Designing a minibinder against endoribonuclease YbeY

The target was endoribonuclease YbeY from Desulfofervidus auxilii.

Target sequence: MKVRIKCSLSHPILTKNIAQKAKLLLTTLGLVNTELSIVLVNDEEMKRLNQQYRHKNVPTNVLSFGMHEGNLQGINPDLLGDIVISLETAQREAVECGFSLEEMIDFYLIHGLLNLLGCYSDNPEHERKMRQLWRVLKHQPYWEEEQNGKVGS

Starting binder sequence: MNPLDLLTPEERADVVFLIAMAMARRYLAWARENGDPPPRKVRAGPNLFPRAEEGGNPEEALAFARRLTLELVAEARRRRAQ

The two are predicted to dock like this:
């Protein structure tokens, strides 16, 4: 698997953590030969993308750019697509809900990934998969190792 | 004070998920009533807060989130006390 992250903002620890979580999610889903691109943007760039591709002149929290239409369960594609997350929308919604930025981004990441896989909110399995993947991220051992100083920052 | 700070890490993870899912479902119901197009190759969200620029009411979503948070925190604390 290959996860590529692009961030126009300087957030090196955030970028590393998102990449590791995305790899864990892909592994959990059995997508071992799959490439995923994650792009972190501000609201201005998100608004431009949303206007270009969805004809909506506002930002949004996450956009998913798939390489395929429909449900990809049981398929192991070479390139899954792109997940674009607005960090400014993430921070704003996190503050309003009392969530951490990490919690908000984790939720957006799972949603974006399920969108790329064709597992949409109207699918009866959607909430079950959201909950499963959310719980997988909560037990990520990387956080514990980094806090103990065994892994370089 | 943030009521989520009253929770253990395990309780917080579950409660955050329940709030986020409830907010997303509420947003999707609003978006359907406002004529969001069918899914395509590029999909958004869902957001947790409808935008005023799109005719939504973010203040109602915030009130819902705060009430749900207090309810879920209280429930988690009751279960812990049993």
């Amino acid at each position: 698997m290959k996860v590529r992250i692009k961030c126009s903002l300087s957030h090196p620890i955030l970028t590393k953590n998102i990449a590791q979580k995305a790899k864990l999610l892909l592994t959990t889903l059995g997508l071992v030969n799959t490439e995923l691109s994650i792009v972190l943007v501000n609201d201005e760039e998100m608004k431009r993308l949303n206007q270009q591709y969805r004809h909506k002149n506002v930002p949004t929290n996450v956009l998913s750019f798939g390489m395929h239409e429909g449900n990809l369960q049981g398929i192991n594609p070479d390139l899954l697509g792109d997940i674009v997350i607005s960090l400014e929308t993430a921070q704003r919604e996190a503050v309003e809900c009392g969530f951490s930025l990490e919690e908000m981004i984790d939720f957006y990441l799972i949603h974006g990934l399920l969108n790329l896989l064709g597992c949409y909110s109207d699918n009866p399995e959607h909430e079950r998969k959201m909950r499963q993947l959310w719980r997988v991220l909560k037990h990520q051992p990387y956080w514990e190792e980094e806090q103990n100083g065994k892994v370089g920052s | 004070m943030n009521p989520l700070d009253l929770l253990t890490p395990e309780e917080r993870a579950d409660v955050v998920f329940l709030i986020a899912m409830a907010m997303a479902r509420r947003y999707l119901a609003w978006a359907r009533e406002n004529g969001d197009p069918p899914p395509r190759k590029v999909r958004a969200g869902p957001n947790l807060f409808p935008r005023a620029e799109e005719g939504g009411n973010p203040e109602e979503a915030l009130a819902f989130a705060r009430r749900l948070t207090l309810e879920l925190v209280a429930e988690a604390r009751r279960r812990r006390a049993q």

All structures described here were computed models, and every binding outcome was a prediction drawn from them rather than a measurement.

1. Under G45H, predicted affinity held steady against the starting design, which remained the baseline (the best design so far). The binder's loop glycine had made a backbone hydrogen bond with target V62. Histidine kept it, lay against target V62, L63, G112 and N115, and hydrogen-bonded to S64 and N115. These added contacts brought no evident benefit.

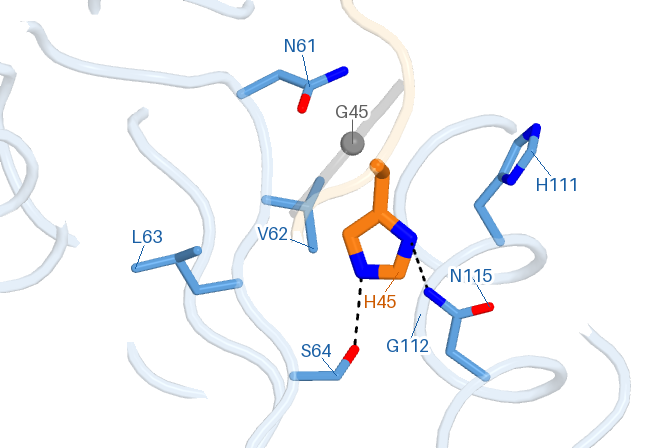
G45H near target V62, S64 and N115, with the old residue in gray, the new side chain in orange and target residues in blue. Only one of the repeated predictions is pictured each time, with dashes for its possible hydrogen bonds; the description keeps to bonds found in a majority of the models.

2. In silico, the affinity of the V16H and I19T mutant fell far below the baseline. In the binder's first helix, V16 had rested against target F99, E103 and W134. Histidine hydrogen-bonded to E103 but lost W134, while threonine kept isoleucine's contact with F99. Polar groups probably suited this largely aromatic patch poorly, though neither mutation was tested alone. Both were dropped.

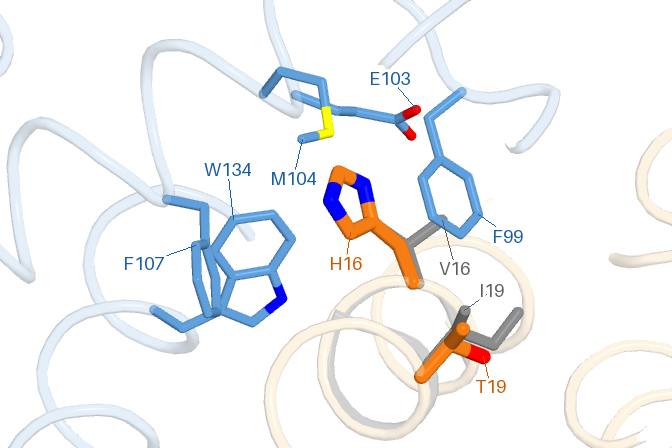
V16H and I19T with target F99, E103 and W134.

3. When L18Q was introduced, the predicted verdict for binding was no change, and the baseline stood. This first-helix leucine had only grazed target R131, and glutamine found no lasting partner, which suggested that the position contributed little to the interface.

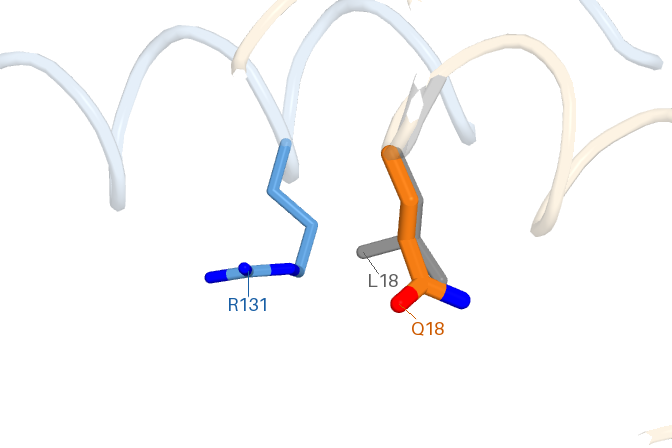
L18Q beside target R131.

4. Under F17D and V42I, predicted affinity went down sharply, and both were discarded. Binder F17, in the first helix, had nestled among target F107, M130, R131 and W134, while V42, on the binder's strand, had met target Y53 and F65. The mutant could not be placed reliably on the target, so its contacts were unknown. A charge in that largely nonpolar site was a plausible cause, but its effect could not be separated from that of V42I.

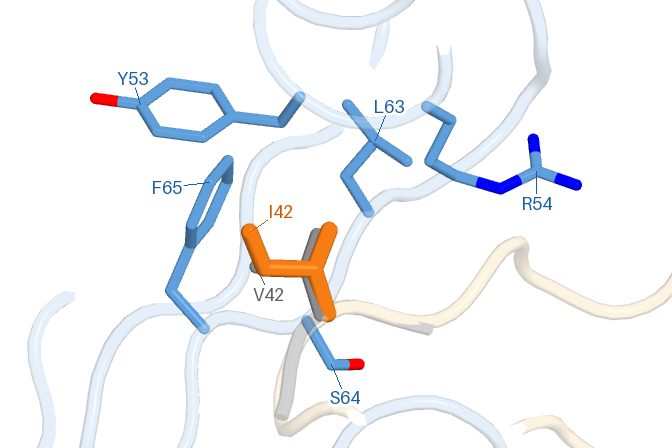
V42I with target Y53, R54 and F65.

5. The computed affinity of the D36A and L62I mutant was on par with the baseline, which was retained. Alanine removed a salt bridge from a binder loop to target K56, and isoleucine in the second helix preserved the contact with target E96. The salt bridge appeared dispensable.

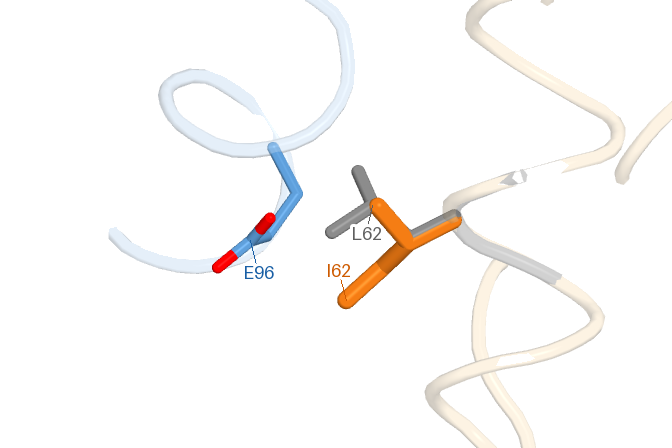
L62I beside target E96.

6. With A13Y and V16G introduced, the prediction was impaired binding, and neither was kept. In the first helix, tyrosine retained alanine's contacts with target W134 and K138 and also reached E103. Glycine gave up valine's packing on target F99, E103 and W134, only brushing C97 and F99. Binder N2 and L4 also lost contacts, and R12 its salt bridge. These losses may have outweighed the gains, which included new salt bridges to target K138.

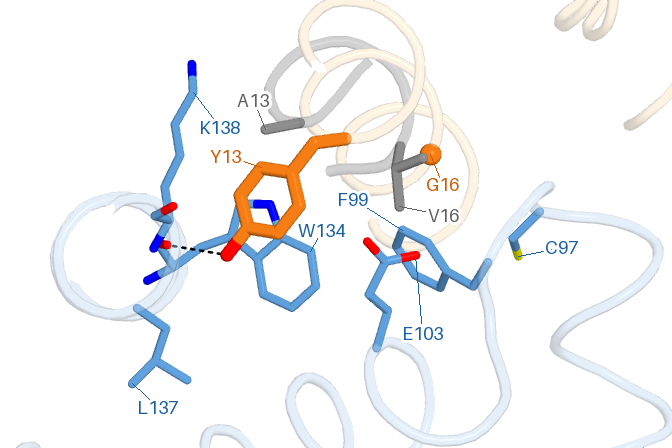
A13Y and V16G with target F99, E103, W134 and K138.

7. Under R25N, modelled affinity held steady, leaving the baseline in place. The first-helix arginine had formed a salt bridge with target E127, which the shorter, neutral asparagine scarcely reached. This charge pair seemed to add little, as is common where water competes for the charges.

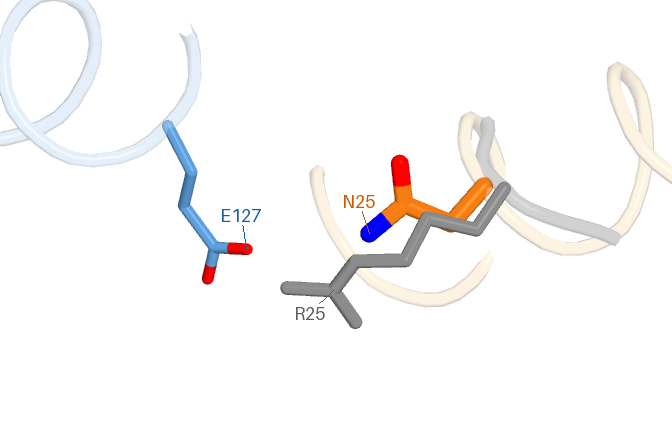
R25N beside target E127.

8. In silico, the R43F mutant matched the baseline in affinity and was not adopted. Like arginine, phenylalanine on the binder's strand made a backbone hydrogen bond with target S64 and leaned on N115 and Y120. The positive charge was apparently unnecessary.

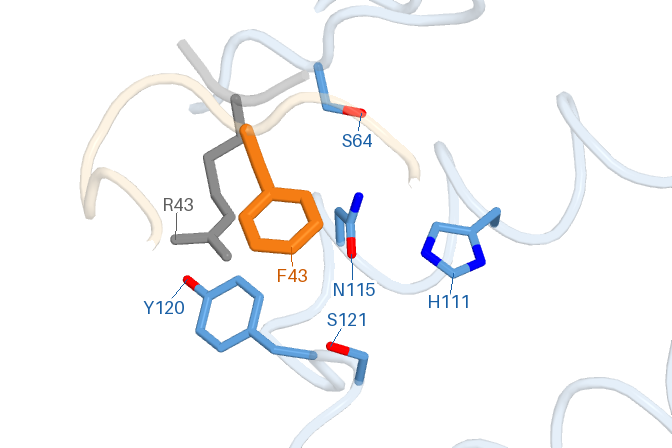
R43F with target S64, N115 and Y120.

9. When G45S was introduced, the predicted verdict for binding was improvement, and this mutant became the baseline. Serine kept the loop's backbone bond with target V62, added packing against V62 and H111, and hydrogen-bonded to H111. A small polar side chain seemed to fit here at little cost, whereas the bulk of the earlier histidine may have offset its extra contacts.

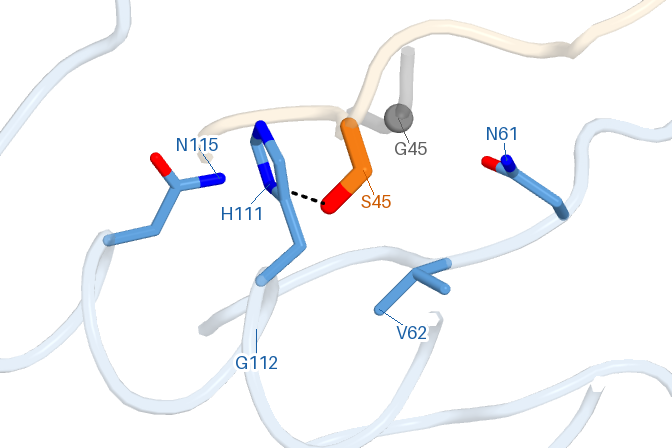
G45S with target V62, H111 and N115.

10. Under N47D, expected affinity went down, so asparagine stayed. Both residues hydrogen-bonded from the binder's loop to target T60 and the backbone of N61, but aspartate brought a negative charge close to target E93. Repulsion probably contributed, and binder A24 also lost its contact with target F107.

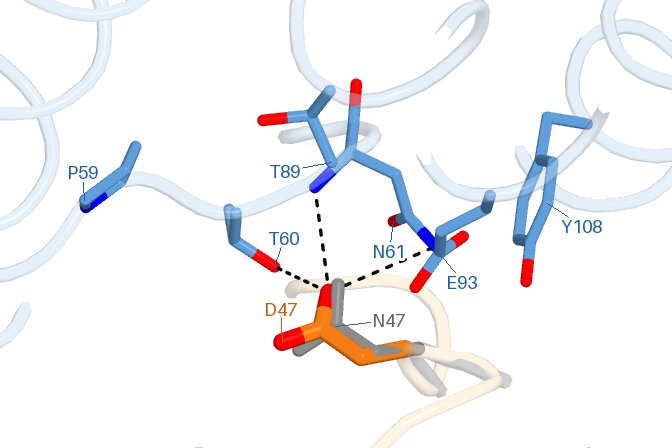
N47D with target T60, N61 and E93.

11. The modelled affinity of the N34R mutant was level with the baseline, which stood. This first-helix asparagine had no stable contact with the target. Arginine came near the similarly charged target K56 without an evident penalty, perhaps because both long side chains could flex apart.

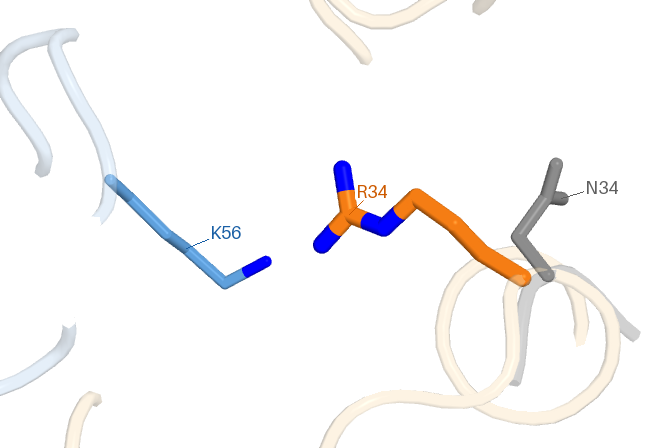
N34R beside target K56.

12. With L28F introduced, the prediction was unchanged binding, and leucine was retained. It had only skimmed target S121 from the first helix, whereas phenylalanine lay against S121 and D122. Binder S45 also switched its hydrogen bond from target H111 to N115. The polar surface probably offered an aromatic ring little reward.

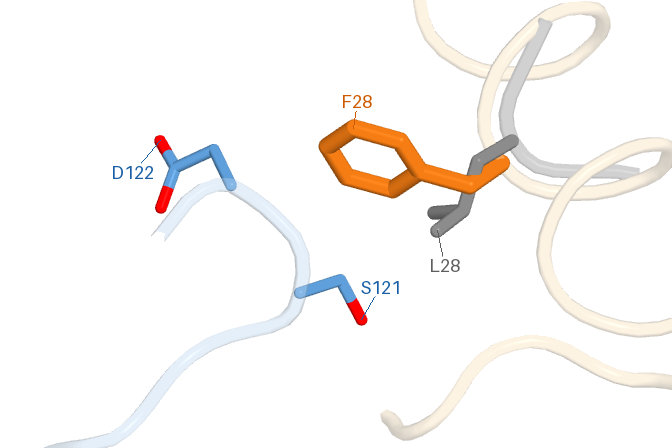
L28F with target S121 and D122.

13. Under R12H, computed affinity held steady, and the baseline stayed. Arginine in the first helix had made a salt bridge with target E103 and a hydrogen bond to the backbone of G98. Histidine made only a hydrogen bond to E103, so this salt bridge also looked replaceable.

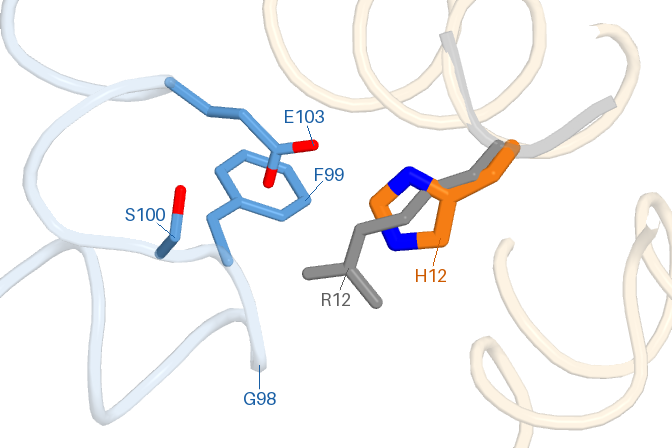
R12H with target G98 and E103.

14. In silico, the affinity of the R40G and K41R mutant improved over the baseline, and both mutations were carried forward. In the baseline model, binder loop residues R40 and K41 had merely brushed target E69. G40 made no persistent contact, but R41 settled against target H68 and E69 and formed a backbone hydrogen bond with G66, as K41 had in the starting design. Arginine's broad tip, glycine's flexibility or both may have helped seat the loop.

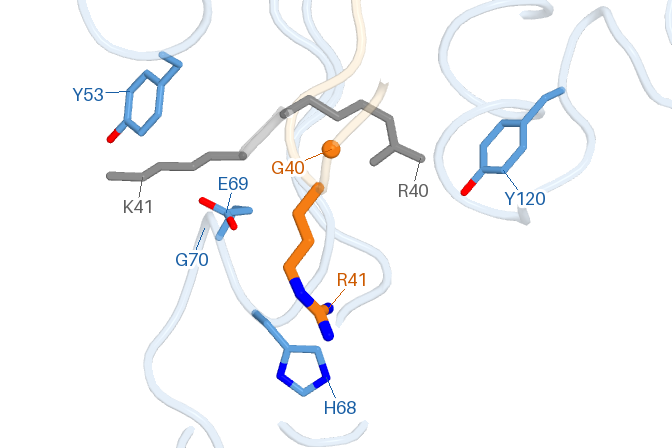
R40G and K41R with target H68 and E69.

15. When R43L and F49L were introduced, the predicted verdict for binding was impairment, and both were set aside. L43 reproduced arginine's strand contacts with target S64, N115 and Y120. In the binder's loop, L49 kept phenylalanine's contacts with target E93 and E96 but lost C97, and binder A20 lost target F99. Reduced packing may have explained the decline, though neither mutation was isolated.

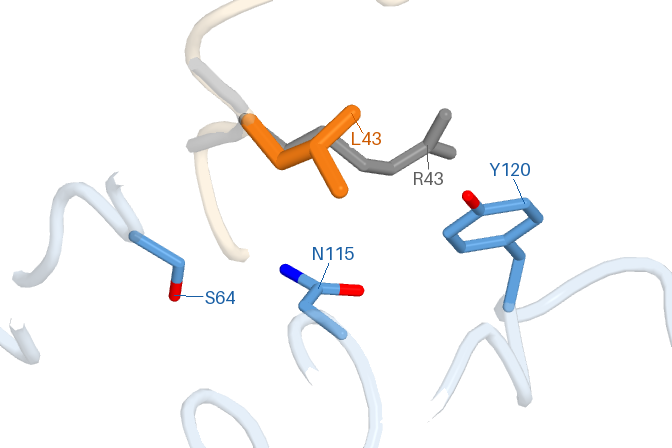
R43L with target S64, N115 and Y120.

16. Under A24L, predicted affinity dropped steeply, so alanine stayed. Its methyl group had rested on target F107 from the first helix, whereas leucine met target H111 instead. The larger side chain probably could not fit where the helix closely approached the target.

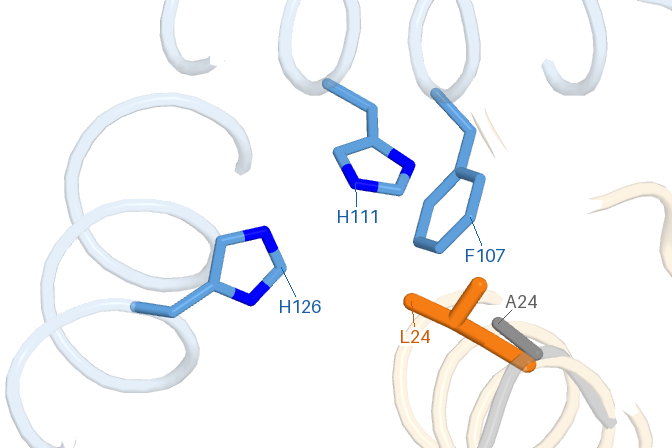
A24L with target F107, H111 and H126.

17. The computed affinity of the R25N and N47Y mutant declined relative to the baseline, which was kept. N25 again gave up the salt bridge with target E127. Tyrosine replaced the loop asparagine's hydrogen bonds to target T60 and N61 with bonds to the backbone of P59 and T60, and lay against T60 and T89. Since R25N alone had been neutral on an earlier baseline, N47Y was the likelier cause. Together with N47D, this suggested a preference for a compact, uncharged side chain.

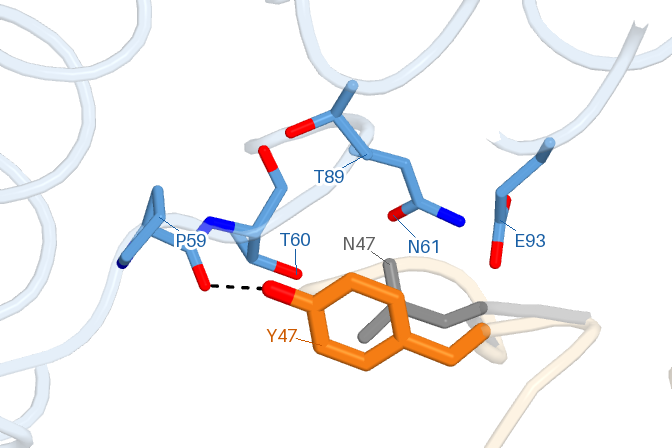
N47Y with target P59, T60, N61 and T89.

The best design carried G45S, R40G and K41R. It was predicted to bind far better than the starting design, and its interface was modelled with confidence.

Final binder sequence: MNPLDLLTPEERADVVFLIAMAMARRYLAWARENGDPPPGRVRASPNLFPRAEEGGNPEEALAFARRLTLELVAEARRRRAQ

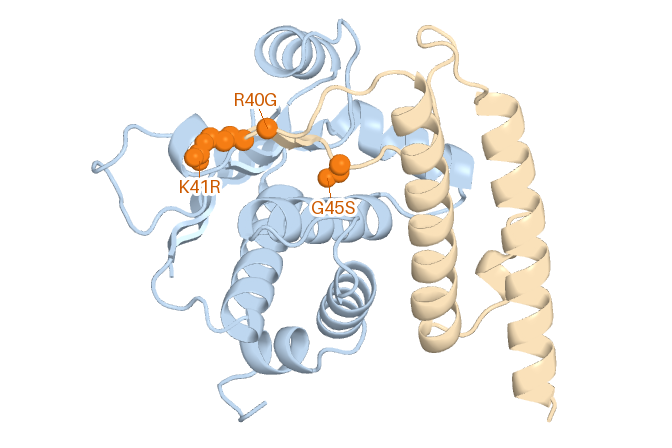
The whole final complex, with the target in pale blue, the binder in pale orange and side chains that differ from the start as orange spheres.

The predictions favored a binder whose first helix laid a nonpolar face, made of V16, F17, I19, A20, M21 and A24, across target F99, F107, M130 and W134. Position 24 appeared to need a small side chain. Mutants that put polar or charged groups on this face, or removed the side chain at 16, fared worse, although each carried a second mutation.

They also favored a binder strand and flanking loops paired with the backbone of target V62, S64 and G66. The preferred binder residues there were glycine at 40 together with arginine at 41, a small hydrogen-bonding serine at 45, a neutral asparagine at 47 and, less certainly, an aromatic ring at 49. Salt bridges from binder positions 12, 25 and 36 seemed optional, as did the charge at 43. The changes to avoid were bulk at 24, polarity or gaps in the helix's nonpolar face, and a negative charge or large ring at 47.